Mutating a helical minibinder against a Leptospira DnaA domain protein

A tryptophan sits in the middle of this binding site, on a helix with acidic residues nearby. It belongs to the target, the chromosomal replication initiator DnaA C-terminal domain-containing protein from Leptospira langatensis. All structures and effects on binding here are computed judgments of a predicted interface, not measurements.

Target sequence: MWSSDGGSDKSISQRRDPVNSKLKSSYPERLCIERRGAAYYGFLPDFPECQAETSDSEIEVIDALKHWLAQTKGAKSPAAISFIVITPQVSKIIGDAAHNHGLSIIDLLKKGRYPEVVVARREAFLALLEIKLSKSQIGRIFNMEHTSVLYSIRRSKEELIR

Starting binder, 76 residues: SKMIEREIKEYQNINAEKKKILDELKAQFEEAKKAGKADSKRGKELKAQIHEVSQAMAKVFLKQVKAERELKKLNQ

Co-folded model of the target and the binder:
Amino acid sequence: MWSSDGGSDKSISQRRDPVNSKLKSSYPERLCIERRGAAYYGFLPDFPECQAETSDSEIEVIDALKHWLAQTKGAKSPAAISFIVITPQVSKIIGDAAHNHGLSIIDLLKKGRYPEVVVARREAFLALLEIKLSKSQIGRIFNMEHTSVLYSIRRSKEELIR
Amino acid sequence: SKMIEREIKEYQNINAEKKKILDELKAQFEEAKKAGKADSKRGKELKAQIHEVSQAMAKVFLKQVKAERELKKLNQ
Repeated sequence: MWSSDGGSDKSISQRRDPVNSKLKSSYPERLCIERRGAAYYGFLPDFPECQAETSDSEIEVIDALKHWLAQTKGAKSPAAISFIVITPQVSKIIGDAAHNHGLSIIDLLKKGRYPEVVVARREAFLALLEIKLSKSQIGRIFNMEHTSVLYSIRRSKEELIR
Repeated sequence: SKMIEREIKEYQNINAEKKKILDELKAQFEEAKKAGKADSKRGKELKAQIHEVSQAMAKVFLKQVKAERELKKLNQ
């Protein structure tokens, strides 16, 4: 028997719901753009079924991916969604770091905790800092809190000193 | 012009139809996944079809974006 007076007490006795630690909806949607010769290849790290190629125009690939994502989410237009574009320059840095460890750019952008992924991700973080991205910008690119990015960088320095 | 506007609407209609197909394929894949059959022959076929339809939609959106840009130039 469902009753709001008697039956609702069961939800209070369970546990502190760690909802804050599980939610990541505050991150913008990521669009990753790679340059391949004279063409641009775009993909959505969080939606592996979606990829786009264009012969010559980076902005056309970006706009096509925005439309695809808006339609998939049921949004009225792309303007209703917050986006971050991982530019060809940034994508190359991440891809090079991944390649140095036998991994792909997607391996670094998706969640992963393999030791090689962690090491490669740190390499990418350091290279992105060299081109003046902030820890906050790097966090948005990798779907990580900036404090997690900072911790990773500091741990790498401590390991090198030893 | 009116021709480009009709072209854009046609691309939108094409992708609206493709989205219906994509949603159905995704629903069938979720059923397979719940049954523990995501890696079965049918599960793999559904993944491939989802990928194919998604890529087709992205290609149509590329055509739509190019047409929208051309229309903007004409209306300057």

The binder's second helix initially lays Ser54, Met57 and Phe61 against that tryptophan, Trp68, while its later turns gather around the target's Glu60. The first helix reaches the target's Glu49, Gln71 and Thr72. Each design below is made from the running best and compared with it.

1. K66I, in the second helix, is expected to give a much weaker binder. The original lysine lies against the target's Glu60, and with isoleucine the binder can no longer be placed reliably. A flexible, positive side chain probably suits this acidic spot better than a branched hydrocarbon, though that contact alone hardly explains so large a loss.

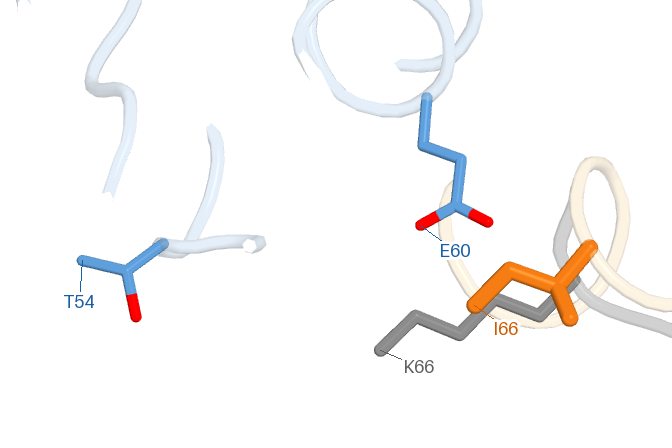
K66I beside the target's Thr54 and Glu60, with the old side chain gray, the new one orange and target residues blue. Here and below, any dashes link polar atoms that lie close in one sampled model; only those that persist from model to model count as bonds in the text.

2. With K19E, in the first helix, the design is expected to be a far weaker binder. Lys19 rests against the target's Gln71 and Thr72, whereas the glutamate version has no dependable binding position. Adding negative charge opposite an already acidic site is a plausible cause.

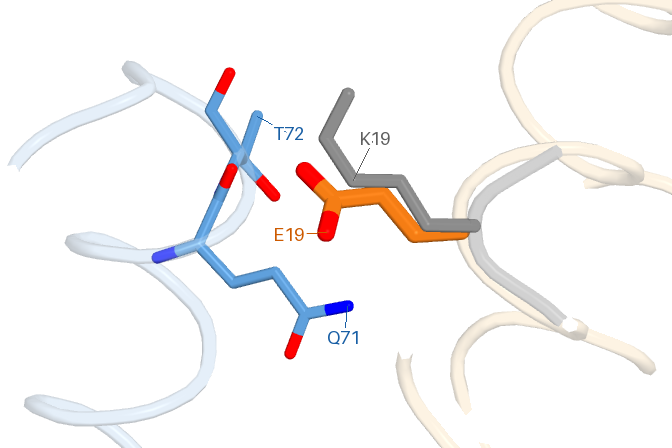
K19E laid onto the earlier design's pose, with the target's Gln71 and Thr72.

3. H51F, in the second helix, is expected to make a stronger binder and becomes the running best. Histidine only grazes the target's Pro48, Glu49 and Gln51, while phenylalanine settles against Pro48 and Glu49. The binder's Ser54 also gains hydrogen bonds to the target's Glu49 backbone and Trp68, and the binder's Glu68 gains one to the target's His67. The less polar ring likely fits the proline better and helps seat the helix.

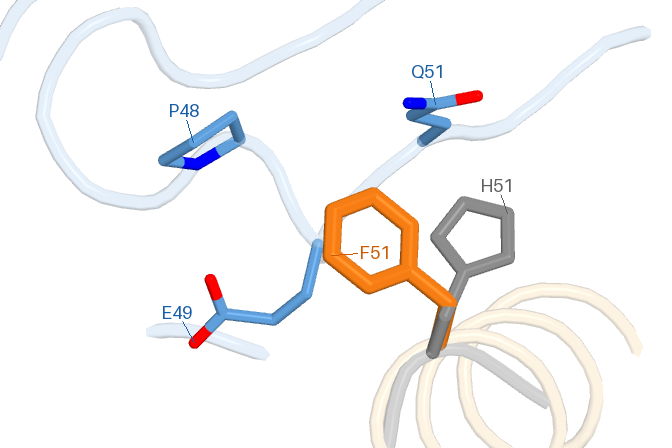
H51F with the target's Pro48, Glu49 and Gln51.

4. M57L, in the second helix, yields what is expected to be a much weaker binder. Methionine touches the target's Trp68, and with leucine the predicted complex becomes uncertain. Both are hydrophobic, so shape is the likely issue: an unbranched chain can bend around an indole ring in ways that a forked one cannot.

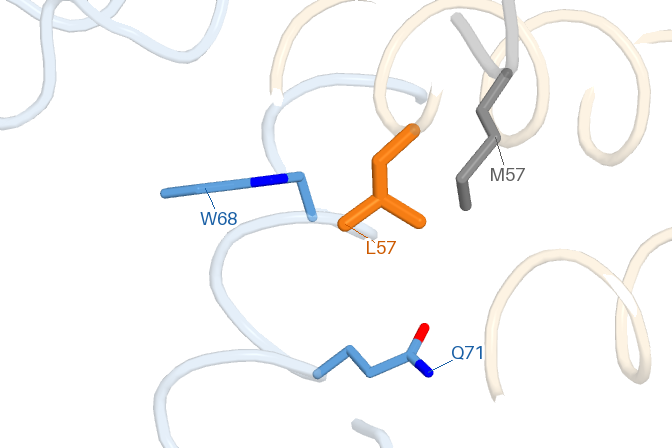
M57L near the target's Trp68 and Gln71.

5. The S54D design, also altered in the second helix, is expected to be a far weaker binder. Serine fits against the target's Glu49 and Trp68, hydrogen bonding to the former's backbone and to the latter. Aspartate leaves no trustworthy arrangement, presumably because it is larger, lacks the hydroxyl donor and brings negative charge up to a glutamate.

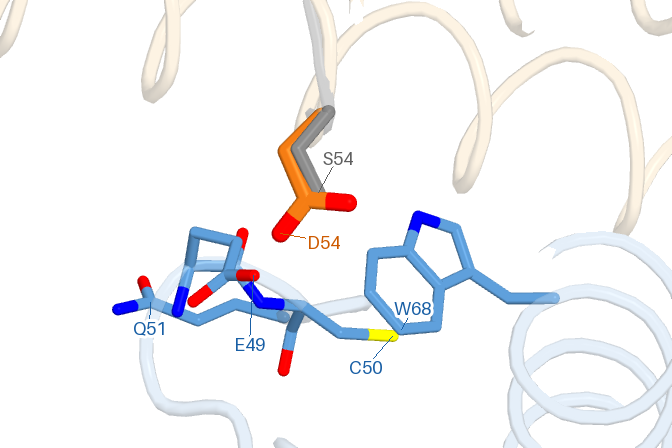
S54D laid onto the earlier design's pose, with the target's Glu49, Cys50, Gln51 and Trp68.

6. K19P is expected to give a comparable binder and is not kept. Proline retains lysine's contact with the target's Gln71 but not Thr72. The binder's Met57 now reaches both, and its Leu62 meets the target's Thr54, while the hydrogen bond to the target's His67 disappears. Proline often disrupts helices, yet is tolerated here, suggesting that K19E suffers more from adding an acid than from removing lysine.

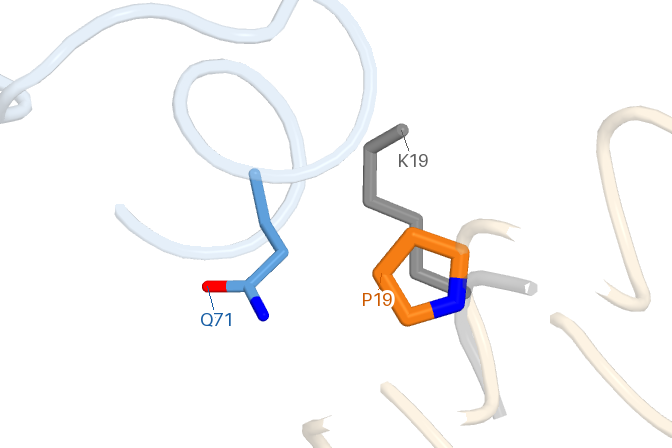
K19P and the target's Gln71, with the old binder laid onto the new pose.

7. With E68K, late in the second helix, the binder is expected to be much weaker. Glutamate hydrogen bonds to the target's His67, which lysine only brushes, and the binder's Ser54 loses its bond to the target's Trp68. A long, positive side chain may be a poor neighbor for this histidine and disturb the helix farther along.

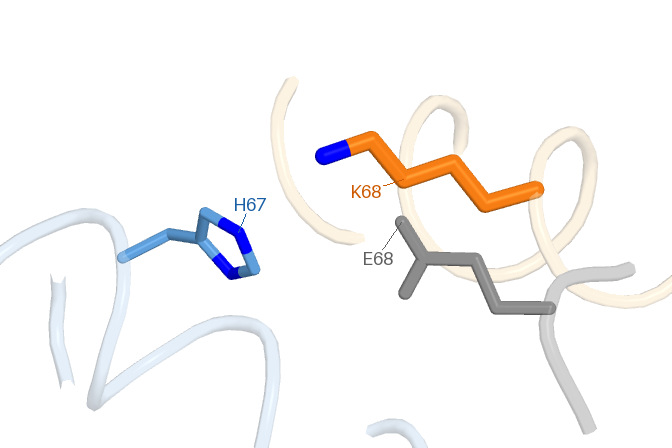
E68K opposite the target's His67.

8. K19E, now on the running best carrying H51F, is again expected to make a far weaker binder. Lysine's contacts with the target's Gln71 and Thr72 give way to an unreliable placement. The improved fit around the binder's Phe51 apparently cannot offset an acid here.

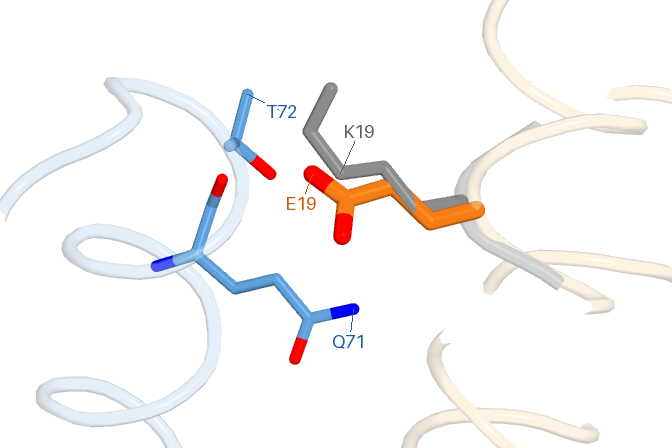
K19E superimposed on the earlier design's pose, beside the target's Gln71 and Thr72.

9. K26Y, in the first helix, is expected to give a stronger binder, so the running best becomes H51F+K26Y. Lysine forms a salt bridge with the target's Glu49. Tyrosine instead lies against the target's Asn20 and Glu49 and hydrogen bonds to Glu49 and Lys73. The binder's Leu22, Phe29 and Glu30 pick up the target's Thr72, Pro18 and Asn20, respectively. This wider footprint seems to outweigh losing the hydrogen bond to the target's His67 and the contact between binder Met57 and target Trp68.

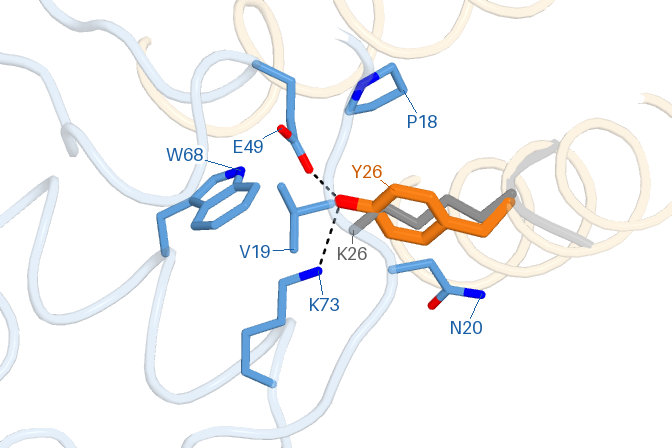
K26Y with the target's Pro18, Val19, Asn20, Glu49, Trp68 and Lys73, the old binder laid onto the new pose.

10. Y26E, at the same position, is expected to produce a much weaker binder. Glutamate trades tyrosine's contacts for a salt bridge with the target's Lys73. The binder shifts, its Phe29 and Ile50 leaving the target's Pro18 and its Glu30 leaving the target's Asn20. A charge pair apparently cannot replace the ring and hydroxyl, and the target's Glu49 may repel the new acid.

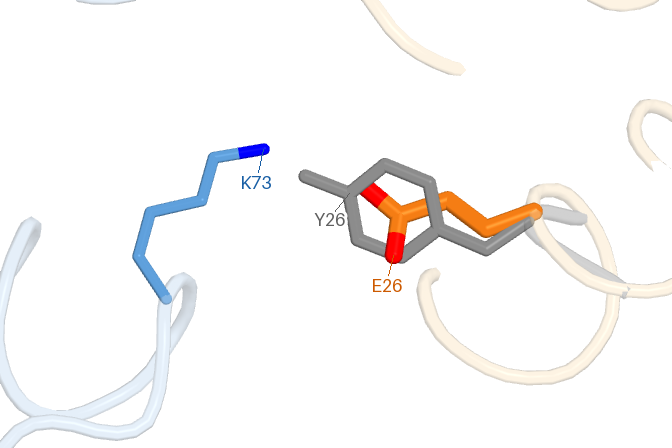
Y26E and the target's Lys73, with the old binder laid onto the new pose.

11. For K47D, early in the second helix, a far weaker binder is expected. Lysine makes a salt bridge with the target's Asp17 and leans on Pro18, but the aspartate version finds no convincing position. The reversal probably turns attraction into repulsion while removing the long carbon chain that covers the proline.

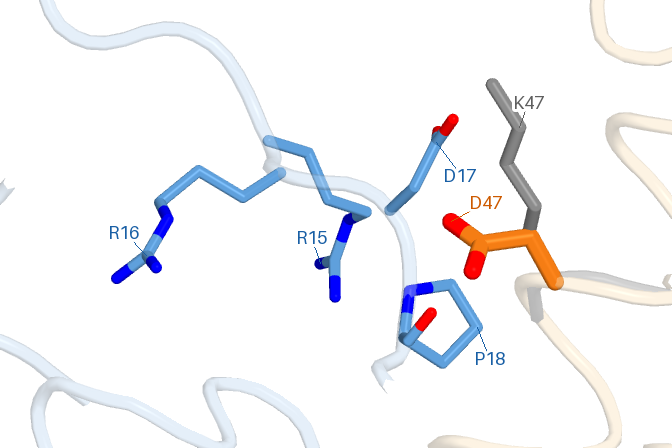
K47D laid onto the earlier design's pose, with the target's Arg15, Arg16, Asp17 and Pro18.

12. R69N, near the end of the second helix, is expected to leave the binder about as strong, and the running best stands. Arginine hydrogen bonds to the target's Ser57 and forms a salt bridge with Glu60, which asparagine scarcely reaches. Neighbors may compensate: the binder's Lys66 takes over the salt bridge, and its Glu68 bonds to the target's His67 again.

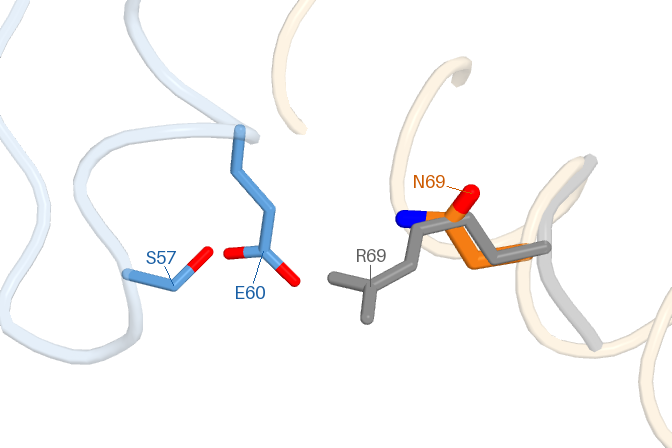
R69N beside the target's Ser57 and Glu60.

13. The A16N design, changed in the first helix, is expected to be a similar binder and is not carried forward. Alanine hardly meets the target's Gln71, whereas asparagine hydrogen bonds to it, and the binder's Lys66 gains a salt bridge to the target's Glu60. Such polar contacts may add little because they replace interactions with water.

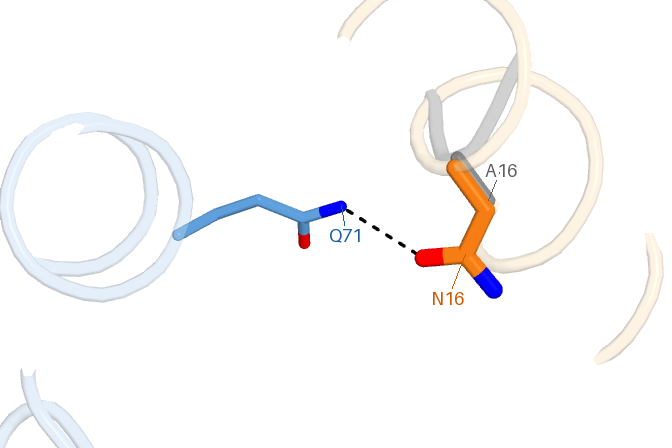
A16N next to the target's Gln71.

14. F51L is expected to make a weaker binder. Phenylalanine spans the target's Pro18, Pro48 and Glu49, but leucine holds only Glu49. The binder's Tyr26 and Glu30 also lose the target's Asn20, and its Phe29 loses Pro18. Despite new polar bonds to the target's Glu60 and His67, the smaller side chain seems unable to keep both loops engaged.

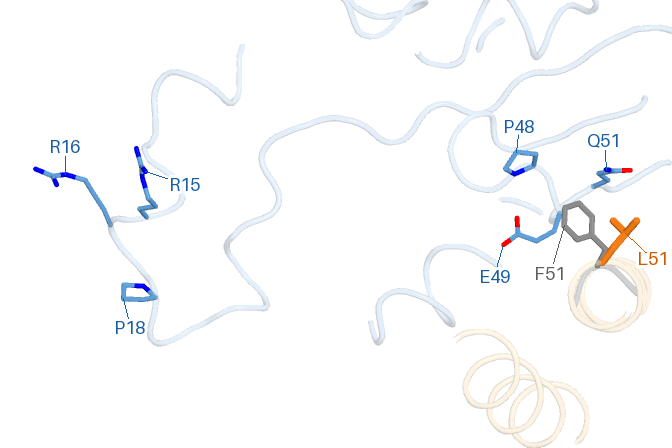
F51L among the target's Arg15, Arg16, Pro18, Pro48, Glu49 and Gln51.

15. With E68D, the design is expected to be neither a stronger nor a weaker binder, so glutamate stays. In this background either acid only skims the target's His67. Set beside E68K, which is made on an earlier running best, this hints that charge matters more than reach.

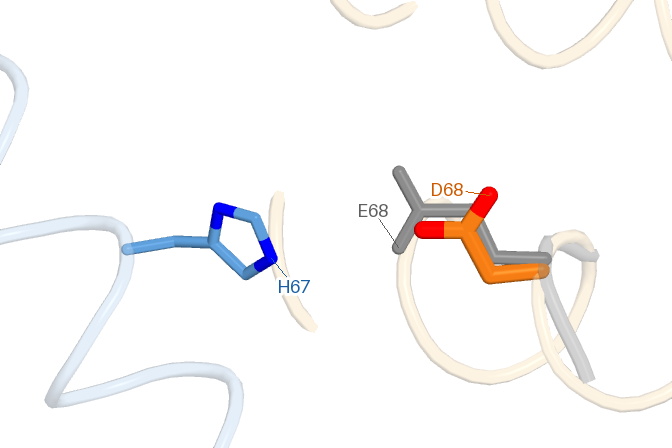
E68D opposite the target's His67.

16. F61Y, in the second helix, is expected to give a much weaker binder. Both rings contact the target's Ala64, His67, Trp68 and Gln71, and tyrosine adds a hydrogen bond to Gln71. The binder's Met57 regains the target's Trp68, but its Leu22 leaves the target's Thr72, and its Tyr26 loses the target's Asn20 and Lys73. Accommodating the hydroxyl may pull the first helix away from more valuable contacts.

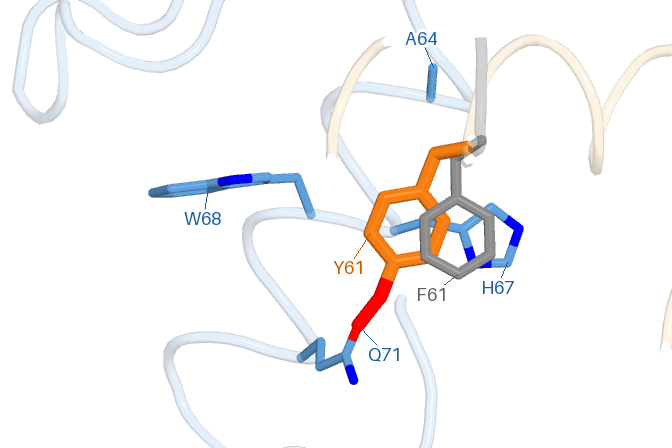
F61Y with the target's Ala64, His67, Trp68 and Gln71.

17. Q64L, in the second helix, is expected to yield a roughly equal binder, leaving the running best unchanged. Glutamine and leucine both make only glancing contact with the target's His67, although the binder's Phe51 newly touches the target's Ser13. The position is probably too peripheral for added hydrophobicity to count.

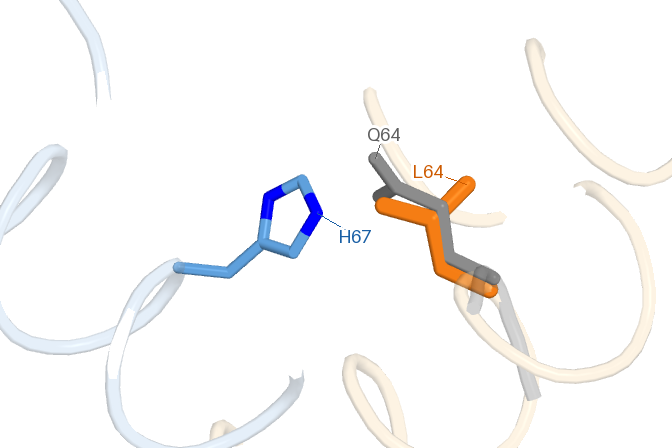
Q64L near the target's His67.

18. For F51W, a binder of about the same strength is expected, and phenylalanine is retained. Tryptophan keeps the target's Pro48 and Glu49, adds Arg15, Arg16 and Gln51, and hydrogen bonds to the Arg16 backbone. It gives up the target's Pro18, which the binder's Tyr26 now touches, and the binder's Arg69 loses its bond to the target's Ser57. Phenylalanine may already supply most of what a large ring can offer here.

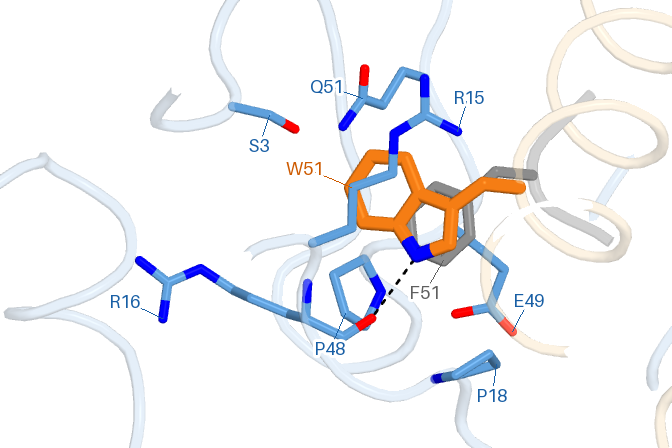
F51W among the target's Ser3, Arg15, Arg16, Pro18, Pro48, Glu49 and Gln51.

The best design overall is H51F+K26Y. It is expected to be a much stronger binder than the starting design, and its interface is predicted with confidence.

Final binder: SKMIEREIKEYQNINAEKKKILDELYAQFEEAKKAGKADSKRGKELKAQIFEVSQAMAKVFLKQVKAERELKKLNQ

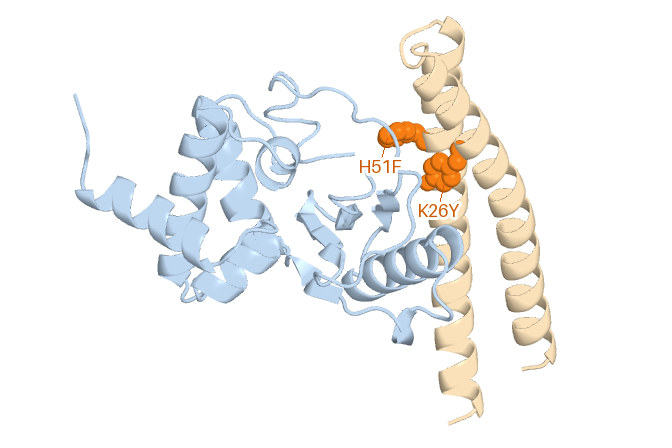
The whole final complex, with the target pale blue, the binder pale orange and the side chains that differ from the start as orange spheres.

Against this target, the predictions favor aromatic side chains facing the loops that carry Pro18, Asn20, Pro48 and Glu49. Binder position 51 does best with phenylalanine or tryptophan, ahead of histidine or leucine. Position 26 prefers tyrosine, which offers both a broad surface and hydrogen bonds to the target's Glu49 and Lys73. Near the target's Trp68, the preference is for an exact fit from the binder's small Ser54, flexible Met57 and nonpolar Phe61. Even the conservative M57L and F61Y carry large predicted costs.

Toward the ends of the interface, the predictions favor keeping the binder's Lys47 by the target's Asp17 and its Lys66 by the target's Glu60. They argue against acids at binder positions 19, 26, 47 and 54, and against lysine at 68. Binder positions 16, 64 and 69 tolerate the mutations tried but gain nothing, and an extra hydrogen bond or salt bridge is no guarantee of stronger predicted binding, especially if the first helix loses its hold on the target's loops.